# Nanobody substitutions against a ThiS family protein

Target, a ThiS family protein from Planctomycetaceae: MPRVFIPPHVRRLVDGQKQIEVEGSTVEKLVSNLDAQYPGVREVLCLDGALKPGLAVAVDGSMSNRGLHQSVKQESEVHFLPAVGGG

Starting nanobody, numbered sequentially along the chain: QVQLVESGGGLVQAGGSLTLSCVASGRTFSIDMMGWFRQAPGKEREFVAAIYLEAGITNYADSVKGRFTISRDDAKNTVYLQMNSLKPEETAVYYCAAMRIVDYDSLEIIPVYWGQGTQVTVSS

Here is the predicted structure of the unmutated complex.
Amino acid sequence: MPRVFIPPHVRRLVDGQKQIEVEGSTVEKLVSNLDAQYPGVREVLCLDGALKPGLAVAVDGSMSNRGLHQSVKQESEVHFLPAVGGG
Amino acid sequence: QVQLVESGGGLVQAGGSLTLSCVASGRTFSIDMMGWFRQAPGKEREFVAAIYLEAGITNYADSVKGRFTISRDDAKNTVYLQMNSLKPEETAVYYCAAMRIVDYDSLEIIPVYWGQGTQVTVSS
């Protein structure tokens, strides 16, 4: 399962966990499955069907510009991070 | 207090390569990211590349992706920018910056320390 690293502002919603293994082949699916288990996660990470402005996702050490559409592999590491140069 | 010292700038032919270094000294806790910015004559300072210190994640401006690589050596407190296939348009002063993530709710990142800059000149 992909390993999702939980940003500090979300940790309270997931019982203080810093990382969670979550099934999904895209970032959108990971967020949906997290939210199903921990209600409220999608609302903190997303706005209007996309990641919040200024929030980016990194998969396997590389920042993505595909947001929720970014594909993930079975053993991917996924981080949600504020990004420089928003826009 | 953090001091940043850049080196490695100079004159290079178009298509050439150059490696910039940024040595950090002082206490570096509460710094979330290190990065490189550049300012060409008559232009605003622009983002080039950053590395997130905790996770080692890298981010690049679209204009340099695939040609530039940011890396670090924690033992030397040094961040590098490898610049390949340089273009004349990349002539600028390159600045090292140490940055903090101020607020995860607003997603604000601020540069808290800057180096003095190193000149890169790419001739055609």
């Amino acid at each position: 399962m992909p390993r999702v690293f939980i940003p500090p502002h979300v940790r309270r919603l997931v019982d203080g966990q810093k990382q969670i293994e979550v099934e999904g082949s895209t970032v959108e699916k990971l967020v949906s499955n997290l939210d199903a288990q921990y209600p409220g996660v999608r609302e903190v990470l997303c706005l209007d069907g996309a990641l919040k402005p200024g929030l980016a996702v990194a998969v396997d050490g590389s920042m993505s510009n595909r947001g929720l559409h970014q594909s993930v592999k079975q053993e991917s590491e996924v981080h949600f991070l504020p990004a420089v140069g928003g826009g | 207090q953090v001091q940043l010292v850049e080196s490695g700038g100079g004159l290079v032919q178009a298509g050439g390569s150059l490696t910039l270094s940024c040595v950090a000294s002082g206490r570096t806790f509460s710094i979330d990211m290190m990065g490189w910015f550049r300012q060409a004559p008559g232009k605003e300072r622009e983002f080039v590349a950053a590395i997130y210190l905790e996770a080692g994640i890298t981010n690049y401006a679209d204009s340099v992706k695939g040609r530039f690589t940011i890396s670090r050596d924690d033992a030397k407190n040094t961040v590098y920018l490898q610049m390949n296939s340089l273009k004349p348009e990349e002539t600028a002063v390159y600045y090292c910056a140490a940055m903090r993530i101020v607020d995860y709710d607003s997603l604000e990142i601020i540069p808290v320390y800057w180096g003095q800059g190193t000149q890169v000149t790419v001739s055609s």

Nothing here was measured; all structures and effects on binding are model predictions.

## The CDR2 and CDR3 contact patches

If N59→W + Y104→I were made in the nanobody, would you expect a stronger or weaker binder?

Prediction: Much weaker. Originally, N59 in CDR2 rests on target M63, and Y104 in CDR3 covers target P7, P8, H9 and P82. The mutant cannot be placed reliably. Added bulk at 59 or the missing ring at 104 could be responsible.

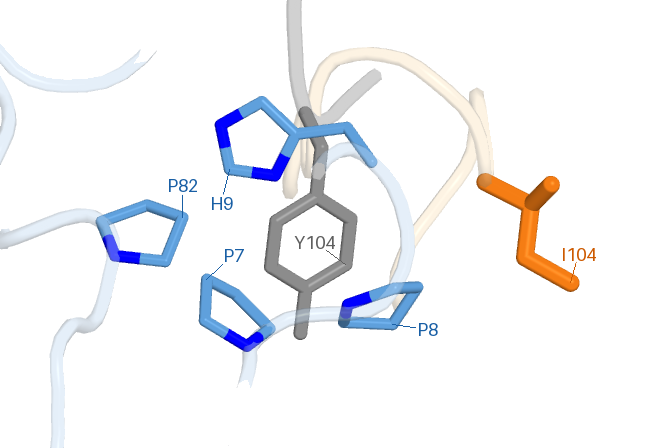
Y104→I overlaid on the earlier pose near P7, P8, H9 and P82, with the old side chain gray, the new one orange and target residues blue. Each close-up shows one of several predicted models, with close polar atoms joined by dashes; the discussion ignores those that don't recur across predictions.

Is A55→Y + D105→E affinity-enhancing, affinity-reducing or neutral?

Prediction: Affinity-enhancing. In CDR2, A55 meets target H79, while tyrosine also reaches F5, plausibly adding aromatic packing. Either acid at 105 only grazes target H9. This mutant becomes the template, the best design so far, on which further substitutions are made.

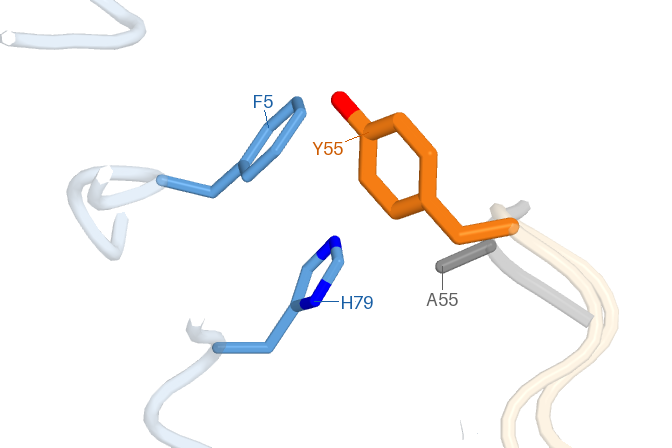
A55→Y beside target F5 and H79.

## CDR3 near target G54 and L55

Does L107→P + E108→R improve binding, or is it a liability?

Prediction: A liability. Proline keeps leucine's contacts with target G54, L55 and P82, and neither residue at 108 engages the target steadily. Binder Y104 loses target P7 but gains a backbone hydrogen bond to H9. These changes offer no clear explanation.

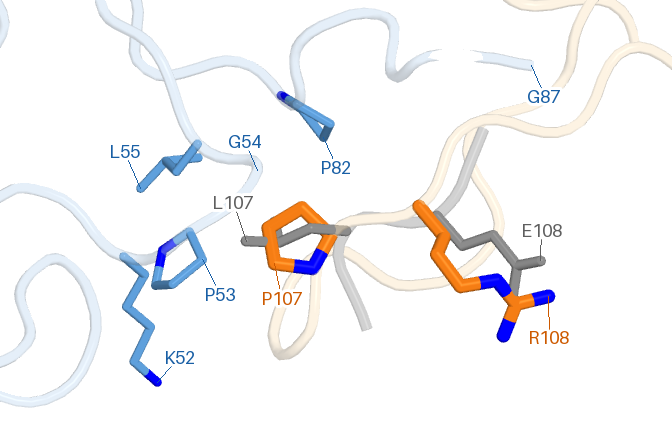
L107→P + E108→R near target G54, L55 and P82.

Does V102→I + L107→P bind less or more avidly than the template?

Prediction: About equally, so the template stays. Position 102 has no steady contact before or after, and proline again preserves leucine's contacts. Binder Y104 loses target P7, while framework F37 picks up target V84.

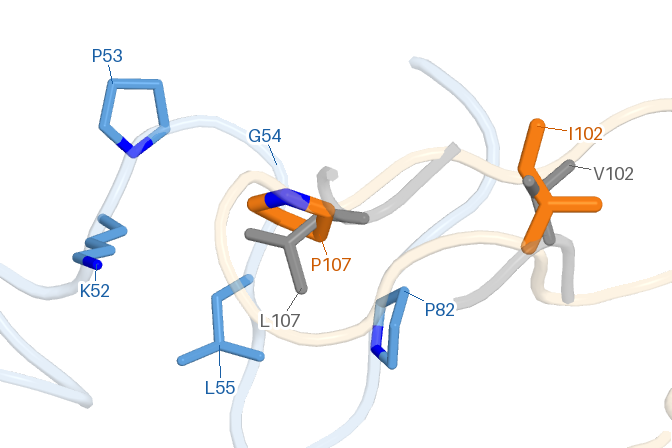
V102→I + L107→P near target G54, L55 and P82.

Would L107→P + V112→D give a stronger or weaker binder?

Prediction: Weaker. Here P107 keeps target G54 and P82 but misses L55, and binder I109 loses target A83. Neither residue at 112 makes steady contact, so any effect of the new charge is probably indirect.

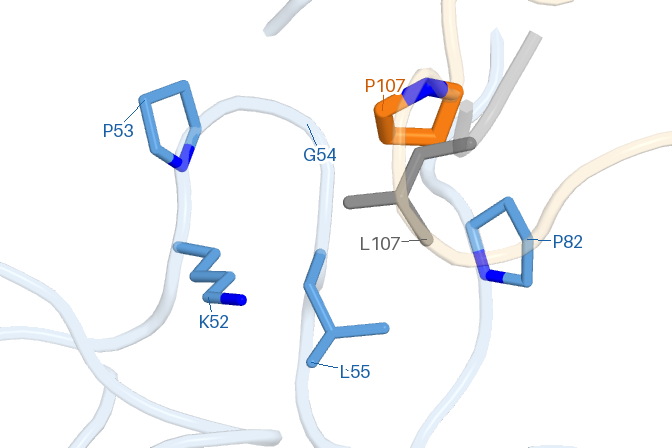
L107→P near target G54, L55 and P82.

Classify D103→S + L107→P as affinity-enhancing, affinity-reducing or neutral.

Prediction: Affinity-enhancing, making this the new template. Serine brushes target P82, where aspartate had no steady contact. P107 retains target G54, L55 and P82, and binder F37 gains V84. Proline's mixed results suggest that its value depends on the accompanying substitution.

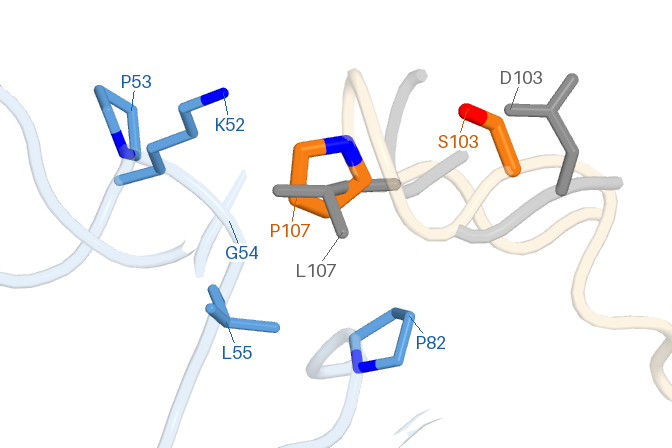
D103→S + L107→P near target G54, L55 and P82.

## The target's strand surface and neighbouring loops

Does Y52→R + Y55→R help binding, or is it a liability?

Prediction: A severe liability, leaving no dependable pose. In the template, Y52 lies against target M63 and L81 and hydrogen-bonds to the P82 backbone, while Y55 covers F5 and H79. Flexible, charged side chains probably suit this largely nonpolar surface poorly.

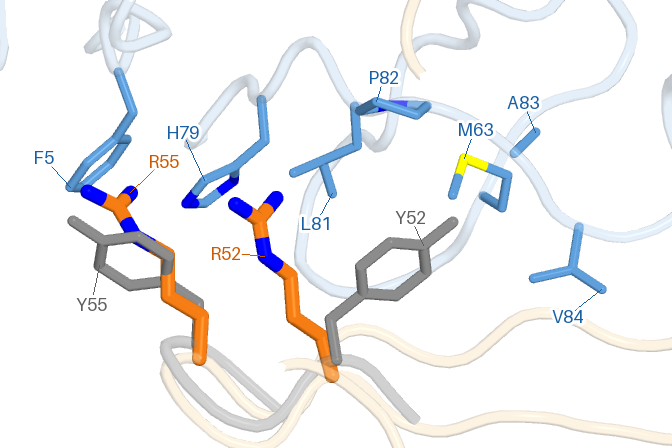
Y52→R + Y55→R overlaid on the earlier pose near target F5, M63, H79, L81 and P82.

Does Y55→E + I57→L bind less or more avidly than the template?

Prediction: Less avidly. Glutamate trades target F5 and H79 for L81. Leucine keeps isoleucine's contacts with target A58, G61 and H79 but loses L81. Binder T58 loses its backbone hydrogen bonds to target G61 and M63, and a new backbone bond from binder E105 to target K52 apparently cannot compensate.

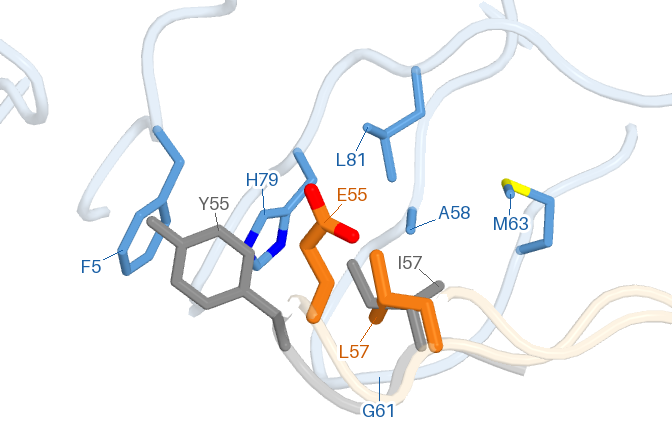
Y55→E + I57→L near target F5, A58, G61, H79 and L81.

If Y55→S + Y104→K were made, would the binder be stronger or weaker?

Prediction: Much weaker. Serine keeps target H79 but not F5, and lysine holds none of Y104's proline-rich patch. Binder T58 loses its backbone bonds, and target H9 meets binder P107 instead of E105. Removing rings from both loops likely loosens the whole interface.

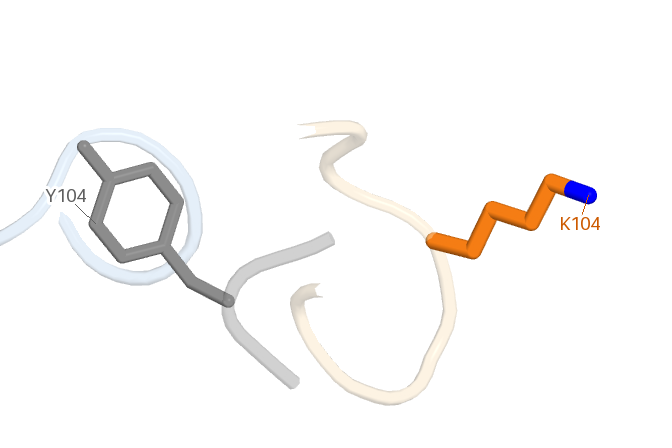
Y104→K with the old binder overlaid on the new pose, and no target residue near enough to draw.

Is T58→V + I109→S affinity-enhancing, affinity-reducing or neutral?

Prediction: Affinity-reducing. Valine preserves the bonds to target G61 and M63, which involve only backbone atoms. Small, polar serine gives up I109's packing on target P82, A83 and V84, the likelier cause. The decline comes despite binder I57 gaining target M63 and binder I110 gaining P82.

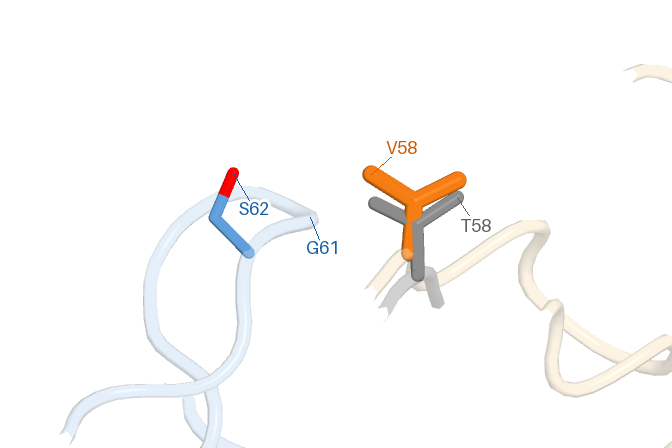
T58→V beside target G61 and S62.

Does I57→L + I101→L improve binding, or is it a liability?

Prediction: A major liability. L101 still meets target P82, but L57 keeps only H79 and L81, losing A58 and G61. The pose shifts, bringing binder E54 and Y55 into polar contact with target R11. Binder F37, Y52 and T58 lose target V84, M63 and G61, respectively. Leucine is as hydrophobic as isoleucine, so side-chain shape seems to matter.

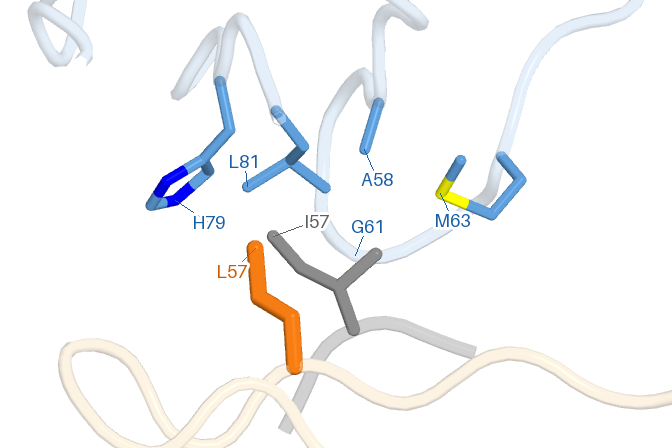
I57→L near target A58, G61, H79 and L81.

## Around target P82 and V84

Does Y104→H + I109→W bind less or more avidly than the template?

Prediction: Less avidly. The smaller histidine retains target P8 and H9 but loses P7 and P82. Tryptophan keeps target V84 and hydrogen-bonds to the A83 backbone, yet also leaves P82. Binder Y52 replaces F37 against V84. Reduced coverage of the prolines may outweigh the new bond.

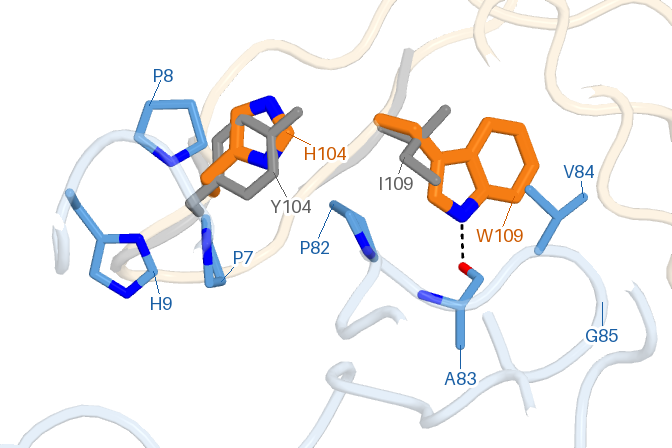
Y104→H + I109→W near target P7, P8, H9 and P82 to V84.

Would Y52→A + Y55→F make the binder stronger or weaker?

Prediction: Neither; it is comparable, and the template stays. Phenylalanine keeps target F5 and H79, suggesting that the hydroxyl at 55 is dispensable. Alanine surrenders all of Y52's contacts with surprisingly little effect, perhaps partly because binder I57 now reaches target M63.

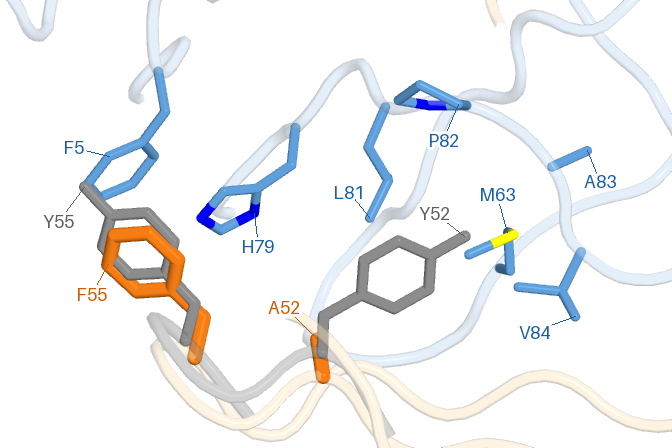
Y52→A + Y55→F near target F5, M63, H79, L81 and P82.

Classify I57→N + Y104→D as affinity-enhancing, affinity-reducing or neutral.

Prediction: Strongly affinity-reducing. Asparagine keeps target A58 and L81 but loses G61 and H79, and aspartate merely skims H9. Binder T58, E105 and P107 also lose target M63, H9 and G54, respectively. Short polar groups appear to be poor replacements for broad nonpolar packing.

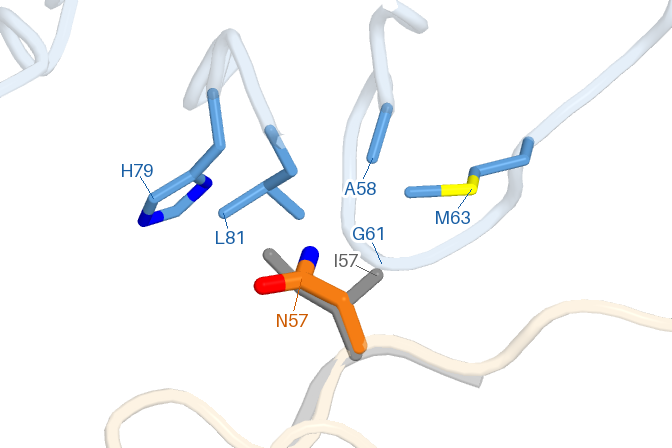
I57→N near target A58, G61, H79 and L81.

Does E105→D + I109→P improve binding, or is it a liability?

Prediction: A liability. Position 105 exchanges packing on target H9 for a salt bridge with K52. Proline keeps I109's contacts, but binder P107 comes away from target G54, L55 and P82. Another rigid residue in the loop may distort it, though the substitutions cannot be separated.

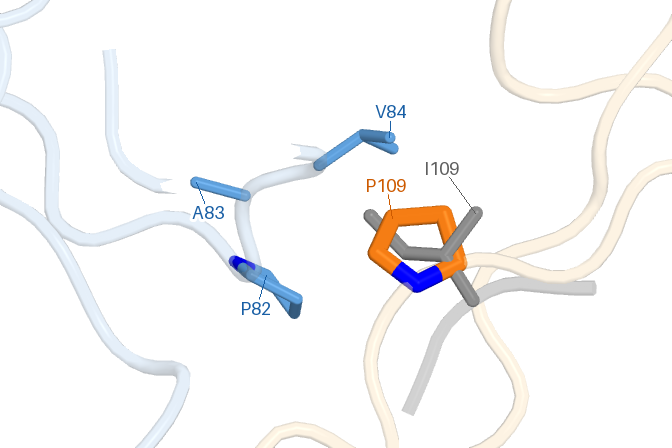
I109→P beside target P82, A83 and V84.

Does M33→I + E108→R bind less or more avidly than the template?

Prediction: More avidly, and it becomes the template. In CDR1, isoleucine sits against target V84, which the template's methionine only grazes. Binder A50 gains V84 and Y52 hydrogen-bonds to its backbone, although F37 loses it. Either residue at 108 just brushes target P82, so a snugger fit around V84 is the likelier explanation.

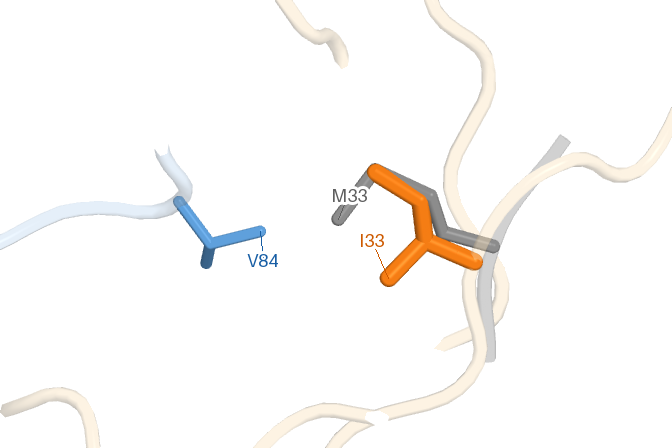
M33→I beside target V84.

## The interface as a whole

The best design carries M33→I + A55→Y + D103→S + D105→E + L107→P + E108→R. It has a confidently modelled interface and is predicted to bind far better than the starting nanobody.

Its sequence: QVQLVESGGGLVQAGGSLTLSCVASGRTFSIDIMGWFRQAPGKEREFVAAIYLEYGITNYADSVKGRFTISRDDAKNTVYLQMNSLKPEETAVYYCAAMRIVSYESPRIIPVYWGQGTQVTVSS

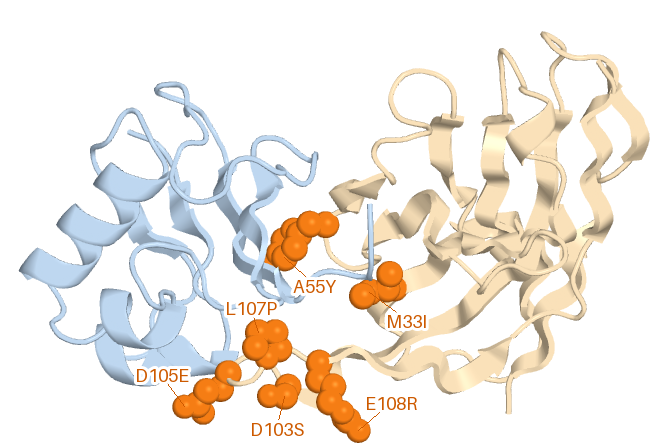
The final complex, with the target pale blue, the binder pale orange and side chains that differ from the start as orange spheres.

The predictions favor nonpolar packing with closely matched shapes, although substitutions came in pairs and individual roles remain inferences. In CDR2, they favor an aromatic ring at 55 against target F5 and H79, isoleucine at 57 over A58, G61, H79 and L81, and backbone pairing from position 58 to G61 and M63. Binder Y52 makes several contacts but appears less essential.

In CDR3, they favor tyrosine at 104 across target P7, P8, H9 and P82, and isoleucine at 109 along P82 to V84. Proline at 107 can cover target G54 and L55, given suitable neighbours. Target V84 appears to suit a hydrophobic pocket that includes binder I33, F47, A50 and M99.

The predictions disfavor replacing the rings at 55 and 104 with charged or small polar residues, changing the shape of I57 or I109, and trading broad packing for an isolated hydrogen bond or salt bridge.